# Editing an antibody Fv against a Nocardia DUF7264 domain-containing protein

Target, a DUF7264 domain-containing protein from unclassified Nocardia (possibly one domain of it): MTIGNVPIHDRLILVAGQDLLHEIRLPADSRLEVGTAVKLVIYDRTEATQLATWPASVDTDRVRWTVTSEQTDQITSPGARFRIYVDYPDDTTQCWYAGPVYRYH

Starting Fv, with heavy (HC) and light (LC) chains each numbered sequentially: VH: EVQLQQSGPELVKPGASVKISCKASGYTFTDHLMNWVKQSHGKSLEWIGDIWTFDGIISYNQKFKARATLTVDKSSSTAYMELRSLTSEDSAVYYCVKESLEYKTGQLVVVWGTGTTVTVSS VL: DIVMTQSPASLAVSLGQRATISCRASKSVILGGYNALHWYQQKPGQPPKLLIYLASRLASGVPVRFSGSGSGTDFTLNIHPVEEEDVATYYCQHSNDIPTTFGSGTKLEIK

Modelled complex:
């Protein structure tokens, strides 16, 4: 039994030379409060080192990333990991997603 | 407050195996990296390996890979390290080590377990 | 494997003076633009404690008299001013790749 807000564990796929274009839609009855920030953070294998932080465009019902291949190609650390954080206006934080980064070429 | 309580001292014969437990409290066990470190004679430190407790991805130091097995039991918040085919060179203190980055502050937090002394006597 | 060479093996320093501990990596430990190099303090009978991470960042609760510097392969831990509670063995460690490795330690004593 897990107690607390456990992030969804999934994989982030980065393709050499390809932009990362991704969208997360909220459930139909959910909305993001104005002032909410969402970030995708890339870490080394141990999560001790932040290698990159990619902010999302935030709307009330979704968040979107457009990250250039020049930015994503810089992620060369073997076994890199990612997390998606949400910073709410009331200074609370949630981790929505966590997992490994896989490179595809 | 994060705490890592390890199992008690072990006295074993050469060729035997040992399985050390590391019980975690004060954090969500299922989404962190648990490391294992050997300290011989109170000075040299060697990394054995680590395990991501949710997805079970393990990295081993090649020196230990043939003899070590890292596992977790999520229901009891306990990590385990088993070391097989023991020799006198395996006599050491073994630590579990949890590390985490506090998102808001960017502070790296590292917690070491209480340590488990293993003595291999001929 | 990356070999971490610490010097000196032991060091005796008067109270209030500066202790300087060196760590050399056999190859660069720059990971994503950061120095993946950490310093630990171990007092007798205790597990190690993190002092400095990413070469120069202080861990929580560590006094500002500890500082780290260096880049690539050559790193330094400084303690100034040295206090009695600083008697310990100090280790550097890299997290650049697998296996992560530690230096052999530097024992600090008060003379």
């Amino acid at each position: 039994m897990t107690i607390g807000n456990v992030p969804i564990h999934d994989r982030l796929i980065l393709v050499a030379g390809q932009d990362l274009l991704h969208e997360i839609r909220l459930p139909a009855d959910s909305r993001l409060e104005v002032g909410t920030a969402v970030k995708l953070v890339i870490y080394d294998r141990t999560e001790a080192t932040q290698l990159a932080t990619w902010p999302a465009s935030v709307d009330t019902d979704r968040v979107r990333w457009t990250v250039t291949s020049e930015q994503t190609d810089q992620i060369t650390s073997p076994g890199a990991r990612f997390r998606i954080y949400v910073d709410y206006p009331d200074d609370t934080t949630q981790c929505w997603y966590a997992g490994p980064v896989y490179r595809y070429h | 407050e994060v705490q890592l309580q390890q199992s008690g001292p072990e006295l074993v014969k050469p060729g035997a195996s040992v399985k050390i437990s590391c019980k975690a409290s004060g954090y969500t066990f299922t989404d962190h990296l648990m490391n294992w470190v050997k300290q011989s004679h109170g000075k040299s430190l060697e990394w054995i390996g680590d395990i991501w407790t949710f997805d079970g991805i393990i990295s081993y130091n090649q020196k230990f890979k043939a003899r070590a097995t890292l596992t977790v039991d999520k229901s009891s918040s306990t990590a385990y390290m088993e070391l097989r085919s023991l020799t006198s060179e395996d006599s050491a203190v073994y630590y579990c080590v949890k590390e985490s980055l506090e998102y808001k502050t960017g502070q790296l937090v590292v917690v070491w377990g209480t340590g488990t002394t293993v003595t291999v006597s001929s | 494997d990356i070999v971490m060479t610490q010097s000196p093996a032991s060091l005796a320093v008067s109270l209030g003076q500066r202790a300087t501990i060196s760590c050399r990596a056999s190859k660069s430990v720059i990971l994503g633009g950061y120095n993946a190099l950490h310093w630990y303090q171990q007092k007798p009978g205790q597990p190690p404690k993190l002092l400095i991470y990413l070469a120069s960042r202080l861990a929580s609760g560590v006094p500002v008299r500890f500082s780290g510097s260096g880049s690539g392969t050559d790193f330094t831990l400084n303690i100034h001013p040295v206090e009695e509670e600083d008697v310990a063995t100090y280790y550097c460690q890299h997290s650049n790749d697998i296996p992560t490795t530690f230096g052999s330690g530097t024992k600090l004593e008060i003379k």

None of these binders was made or tested; all structures and binding effects are predictions.

## Round 1: HC I57E

Problem: Is the HC I57E variant predicted to outperform the starting sequence at binding?

Solution: No, they are predicted to perform alike. In CDR-H2, I57 rests against target P100, whereas glutamate only grazes target R81. Elsewhere, HC E99 gains a hydrogen bond to target T46. The nonpolar contact with proline seems dispensable, and the starting design remains the parent sequence.

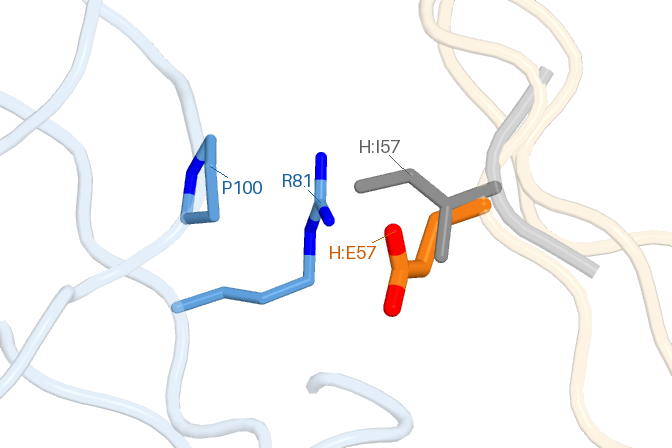
HC I57E near target R81 and P100, with the old side chain gray, the new one orange and target residues blue. Only one of the repeated predictions is pictured each time, with dashes for its possible hydrogen bonds; a bond that most other predictions lack is treated as absent in the text.

## Round 2: HC F54Y

Problem: What's the likely effect of HC F54Y?

Solution: A gain in binding is predicted. Both rings lie against target H9 from CDR-H2, and HC E99 again gains its hydrogen bond to target T46. That bond brings no benefit in round 1, so the contacts leave the gain unexplained, though a hydroxyl may suit these polar surroundings. F54Y joins the parent sequence.

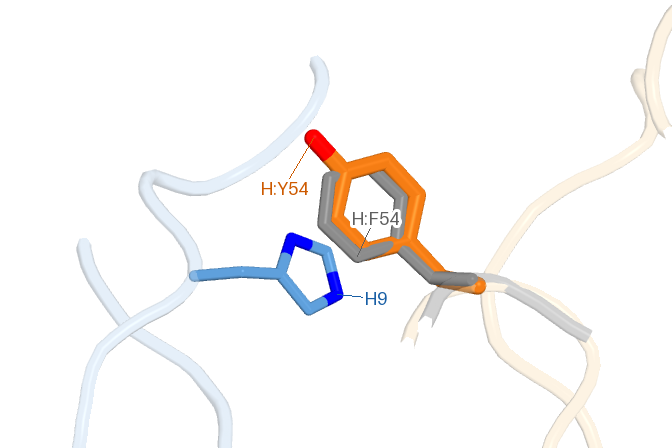
HC F54Y beside target H9.

## Round 3: HC G106N

Problem: What does HC G106N do to binding?

Solution: Nothing notable; predicted binding holds steady. This CDR-H3 glycine has no lasting contact with the target, and asparagine merely brushes target Q50. The bond from HC E99 to target T46 disappears at no evident cost. The edit is dropped.

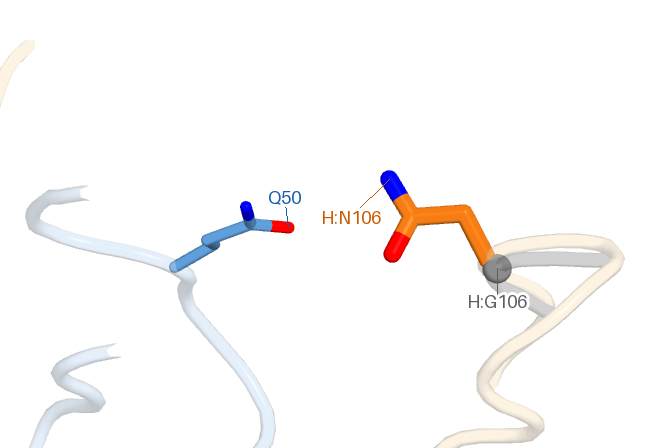
HC G106N near target Q50.

## Round 4: HC L101I + LC Y34N

Problem: Does the HC L101I + LC Y34N variant outperform the parent sequence at binding?

Solution: No, they are expected to perform alike. In CDR-H3, isoleucine leans on target E47 where leucine meets target Y43. In CDR-L1, asparagine preserves tyrosine's contact with target T49 and adds a hydrogen bond to the backbone of target Q50. However, the HC D31 backbone loses its bond to target R83, as does HC E99 to target T46. Gains and losses may cancel, and neither edit is kept.

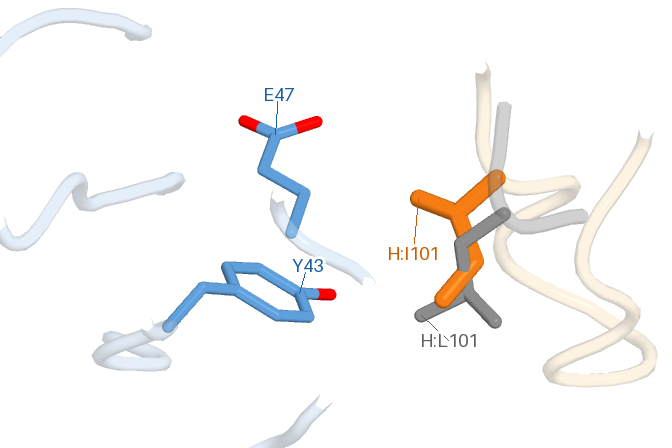
HC L101I with target Y43 and E47.

## Round 5: LC S95D

Problem: What's the likely effect of LC S95D?

Solution: No real change in binding is predicted. Serine in CDR-L3 only skims target D44. Aspartate forms a hydrogen bond to target T46 but also brings its negative charge close to target D44, so repulsion may offset the new bond. The parent sequence stands.

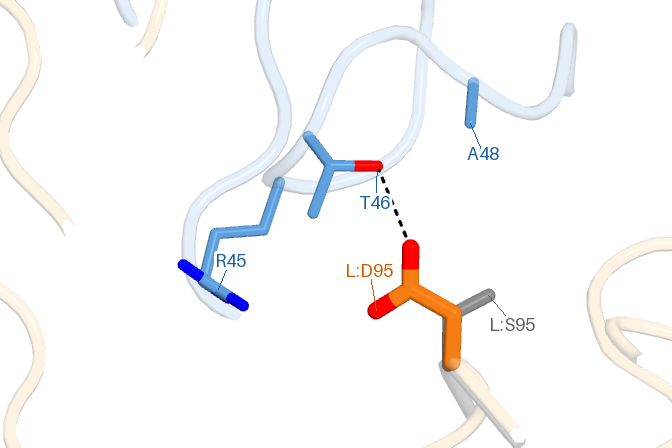
LC S95D with target R45, T46 and A48.

## Round 6: HC W52D

Problem: What does HC W52D do to binding?

Solution: It sharply weakens predicted binding. From CDR-H2, tryptophan lies against target T46, E47 and R81 and donates a hydrogen bond to the backbone of target R45. The variant cannot be placed reliably on the target. Aspartate probably fails because it lacks both the broad ring and the donor, and would put negative charge near target E47. W52 stays.

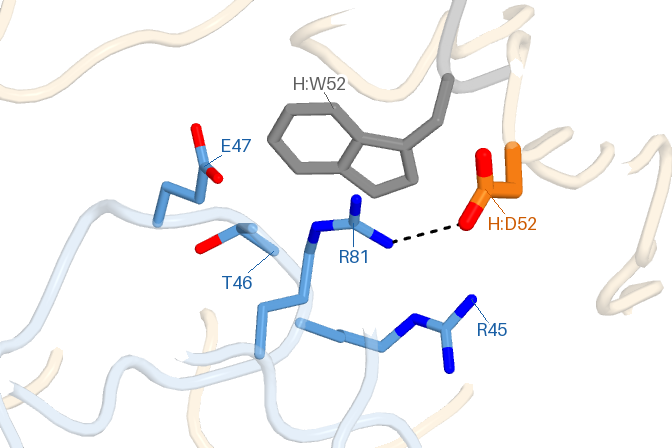
HC W52D with target R45, T46, E47 and R81.

## Round 7: HC K104R + LC S95T

Problem: Does the HC K104R + LC S95T variant outperform the parent sequence?

Solution: No, their computed binding is about equal. In CDR-H3, arginine reproduces lysine's hydrogen bond to the backbone of target D91 and its contact with target T93. In CDR-L3, threonine grazes target D44 just as serine does. These conservative edits appear to add nothing, and neither is kept.

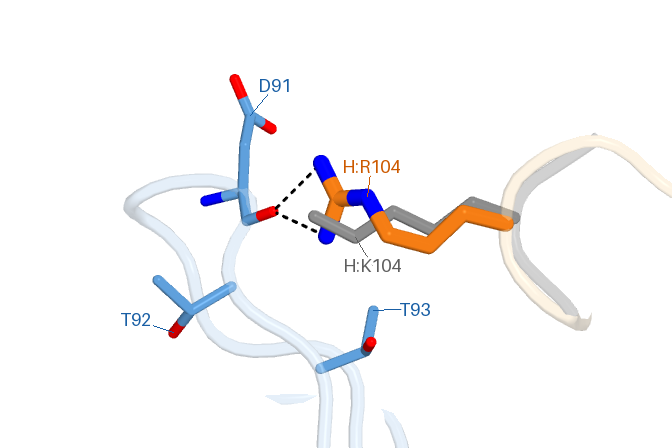
HC K104R with target D91, T92 and T93.

## Round 8: LC G32D

Problem: What's the likely effect of LC G32D?

Solution: A loss in binding is predicted. The CDR-L1 glycine scarcely reaches target L51, while aspartate presses against target L51 and S77 and hydrogen-bonds to target T76 and the S77 backbone. LC Y34 also gains contact with target L51 and a bond to the target Q50 backbone, and LC L54 settles against target T49.

These added contacts do not explain the loss. Partly burying a charge, or restricting a flexible glycine position, may cost more than they return. G32 stays.

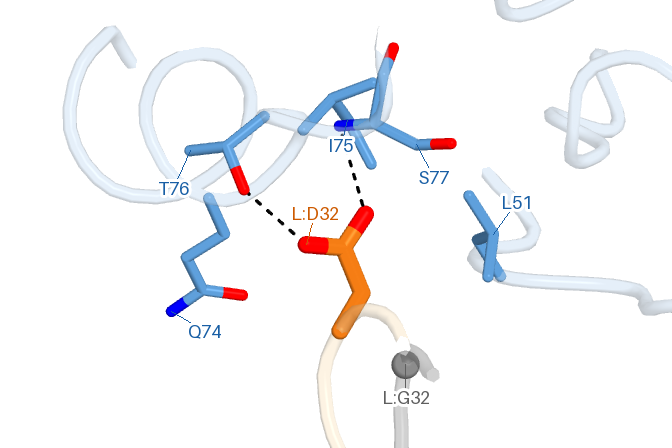
LC G32D with target L51, T76 and S77.

## Round 9: HC S100G + HC L101I

Problem: What does HC S100G + HC L101I do to binding?

Solution: Nothing notable; modelled binding holds steady. Neither serine nor glycine at CDR-H3 position 100 engages the target consistently. Next door, isoleucine trades leucine's packing against target Y43 for glancing contacts with target Y43, E47 and A48, suggesting that the exact fit matters little. The parent sequence is unchanged.

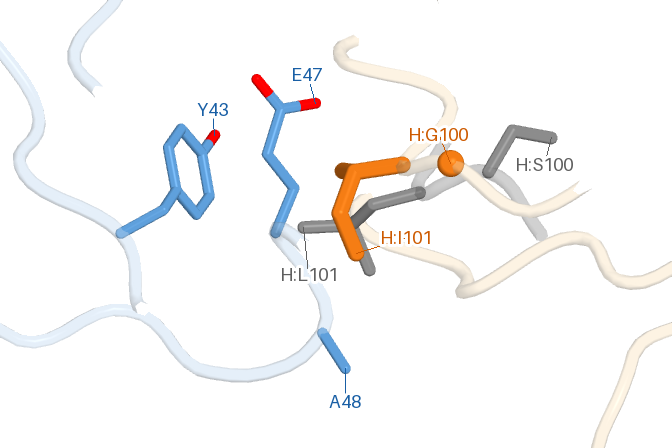
HC S100G + HC L101I with target Y43, E47 and A48.

## Round 10: HC W52D + HC D55Y + HC I57W

Problem: Does the HC W52D + HC D55Y + HC I57W variant outperform the parent sequence?

Solution: No, it is predicted to underperform by a wide margin. In the parent's CDR-H2, W52 engages target R45, T46, E47 and R81, D55 forms a salt bridge with target R81, and I57 covers target P100. The variant has no dependable modelled placement. W52D alone causes a large loss, so round 6 could account for this one; the new aromatics fail to rescue it, but their separate effects are unknown. All three edits are dropped.

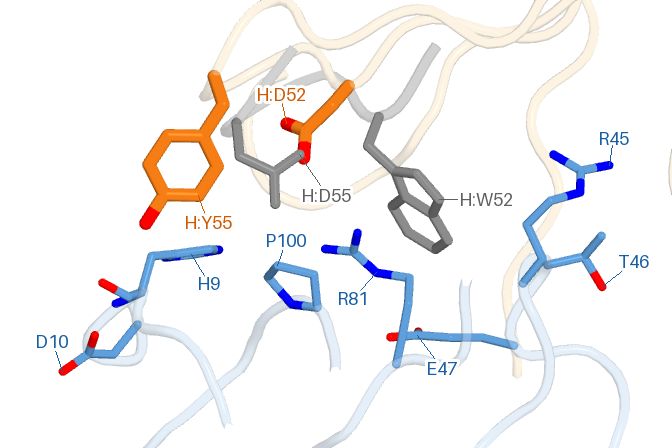
HC W52D + HC D55Y, laid onto the parent's pose, with target residues including R45, T46, E47 and R81.

## Round 11: HC L33F + LC L54P

Problem: What's the likely effect of HC L33F + LC L54P?

Solution: A large loss in binding is expected. HC L33 in CDR-H1 sits against target T46, while LC L54 in CDR-L2 only brushes target A48 and T49. No convincing complex emerges for the variant. Phenylalanine may crowd target T46, or proline may distort CDR-L2, but the pair does not separate these possibilities. Both leucines stay.

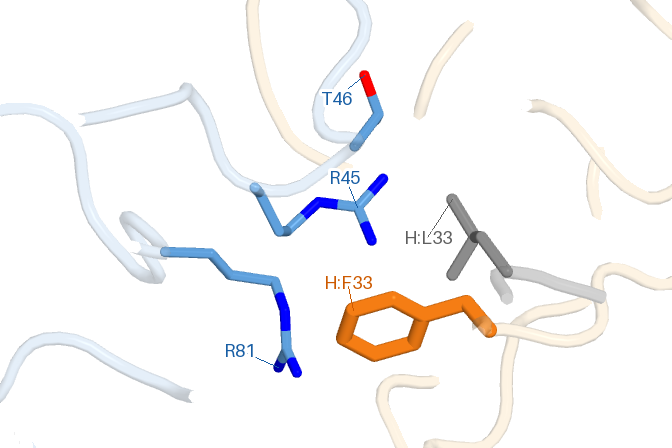
HC L33F, laid onto the parent's pose, with target R45, T46 and R81.

## Round 12: HC D31N

Problem: What does HC D31N do to binding?

Solution: It weakens predicted binding. In CDR-H1, the D31 backbone hydrogen-bonds to target R83. Asparagine loses that bond and rests against target H9, while HC E99 loses its bond to target T46. Since the two side chains are similar in size, the negative charge plausibly helps hold this loop near the arginine. D31 stays.

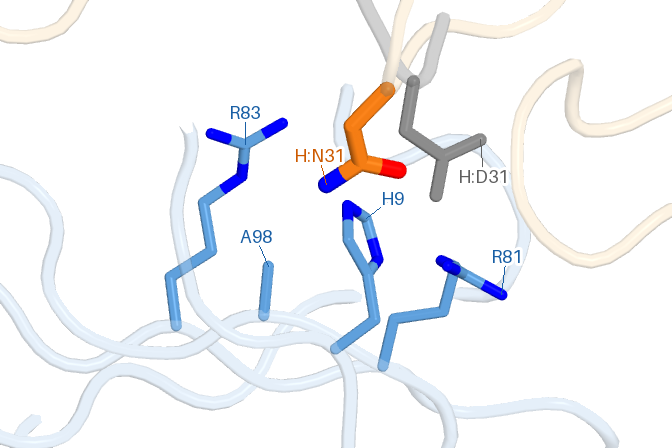
HC D31N with target H9, R81, R83 and A98.

## Round 13: HC L33G

Problem: Does the HC L33G variant outperform the parent sequence at binding?

Solution: No, it is predicted to underperform. Glycine gives up leucine's contact with target T46. HC W52 also loses its packing there, and the hydrogen bonds from HC S59 to target R45 and HC E99 to target T46 vanish. Leucine's bulk thus appears to support neighbouring contacts as well as its own. L33 stays.

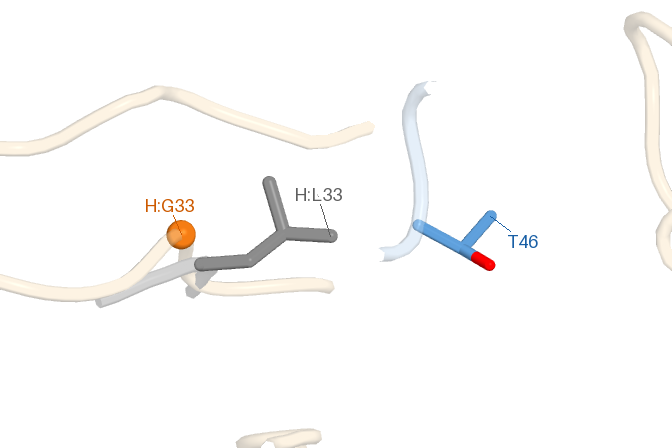
HC L33G beside target T46.

## Round 14: HC E99M + LC S95H

Problem: What's the likely effect of HC E99M + LC S95H?

Solution: A gain in binding is predicted. In CDR-H3, methionine gives up glutamate's hydrogen bond to target T46 and only skims target A48. In CDR-L3, histidine replaces serine's faint contact with target D44, fitting against target A48 and hydrogen-bonding to target T49. Histidine's reach may help, as may removing a negative charge near this acidic loop, but neither edit is tried alone. Both join the parent sequence.

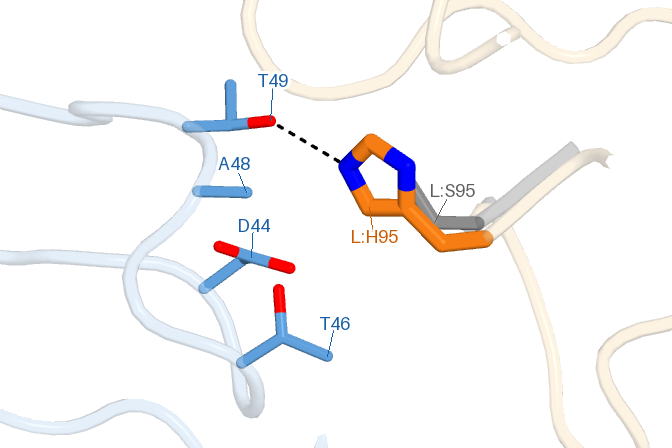
LC S95H with target D44, T46, A48 and T49.

## Round 15: LC Y34N + LC R57N + LC T100L

Problem: What does LC Y34N + LC R57N + LC T100L do to binding?

Solution: It strengthens predicted binding. Before and after, LC position 34 in CDR-L1 meets target T49, position 57 in CDR-L2 makes no lasting target contact, and position 100 in CDR-L3 grazes target R45. The contacts therefore do not explain the gain. Y34N also belongs to the neutral pair in round 4, and no single edit can take the credit. All three join the parent sequence.

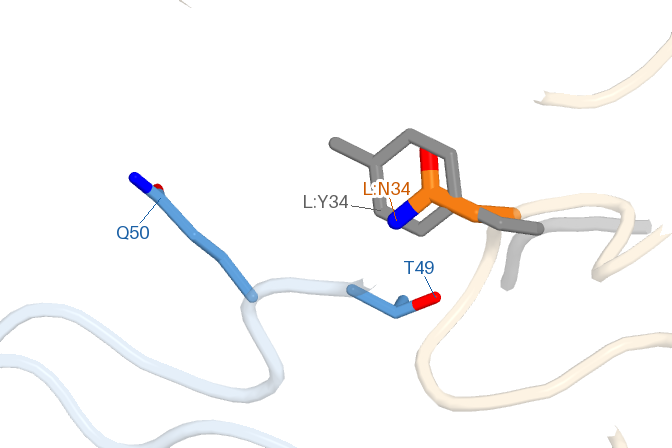
LC Y34N with target T49 and Q50.

## The resulting design

The best design overall comes from round 15 and carries HC F54Y + HC E99M + LC Y34N + LC R57N + LC S95H + LC T100L. It is predicted to bind far better than the start, with a confidently modelled interface.

Final sequence: VH: EVQLQQSGPELVKPGASVKISCKASGYTFTDHLMNWVKQSHGKSLEWIGDIWTYDGIISYNQKFKARATLTVDKSSSTAYMELRSLTSEDSAVYYCVKMSLEYKTGQLVVVWGTGTTVTVSS VL: DIVMTQSPASLAVSLGQRATISCRASKSVILGGNNALHWYQQKPGQPPKLLIYLASNLASGVPVRFSGSGSGTDFTLNIHPVEEEDVATYYCQHHNDIPLTFGSGTKLEIK

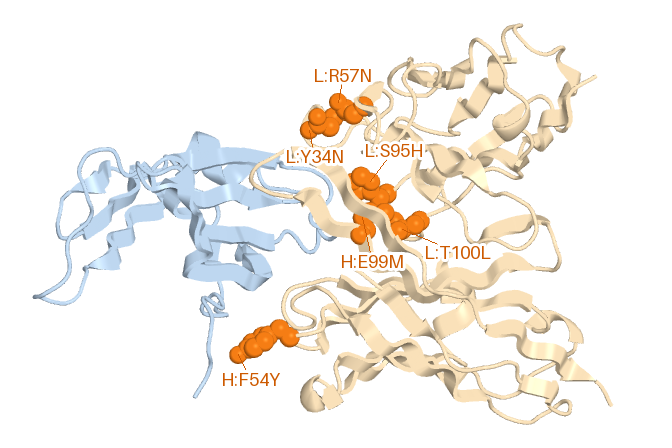
The final complex, with the target pale blue, the binder pale orange and side chains that differ from the start as orange spheres.

## What this target wants from a binder

The predictions favor a close fit around the target loop from D44 to T49. HC W52 supplies a broad aromatic surface and a hydrogen bond donor, supported by the medium-sized, nonpolar HC L33. Histidine at LC 95, paired with methionine at HC 99, extends the fit along target A48 and T49.

Acidic side chains appear to suit the target's arginines. In the final model, HC D31, D50 and D55 form salt bridges with target R83, R45 and R81 respectively, although only D31 is edited alone. Beside target H9, tyrosine is favored over phenylalanine at HC 54. HC Y103 contacts target K39, Y85, D87 and T93, but its importance is untested. LC N34, N57 and L100 are favored as a group, for reasons that remain unclear.

The predictions argue against aspartate at HC 52 or LC 32, glycine at HC 33, asparagine at HC 31, and the combination HC L33F + LC L54P. They also caution against judging an edit by added contacts alone, since a new hydrogen bond may not repay a poorly placed charge.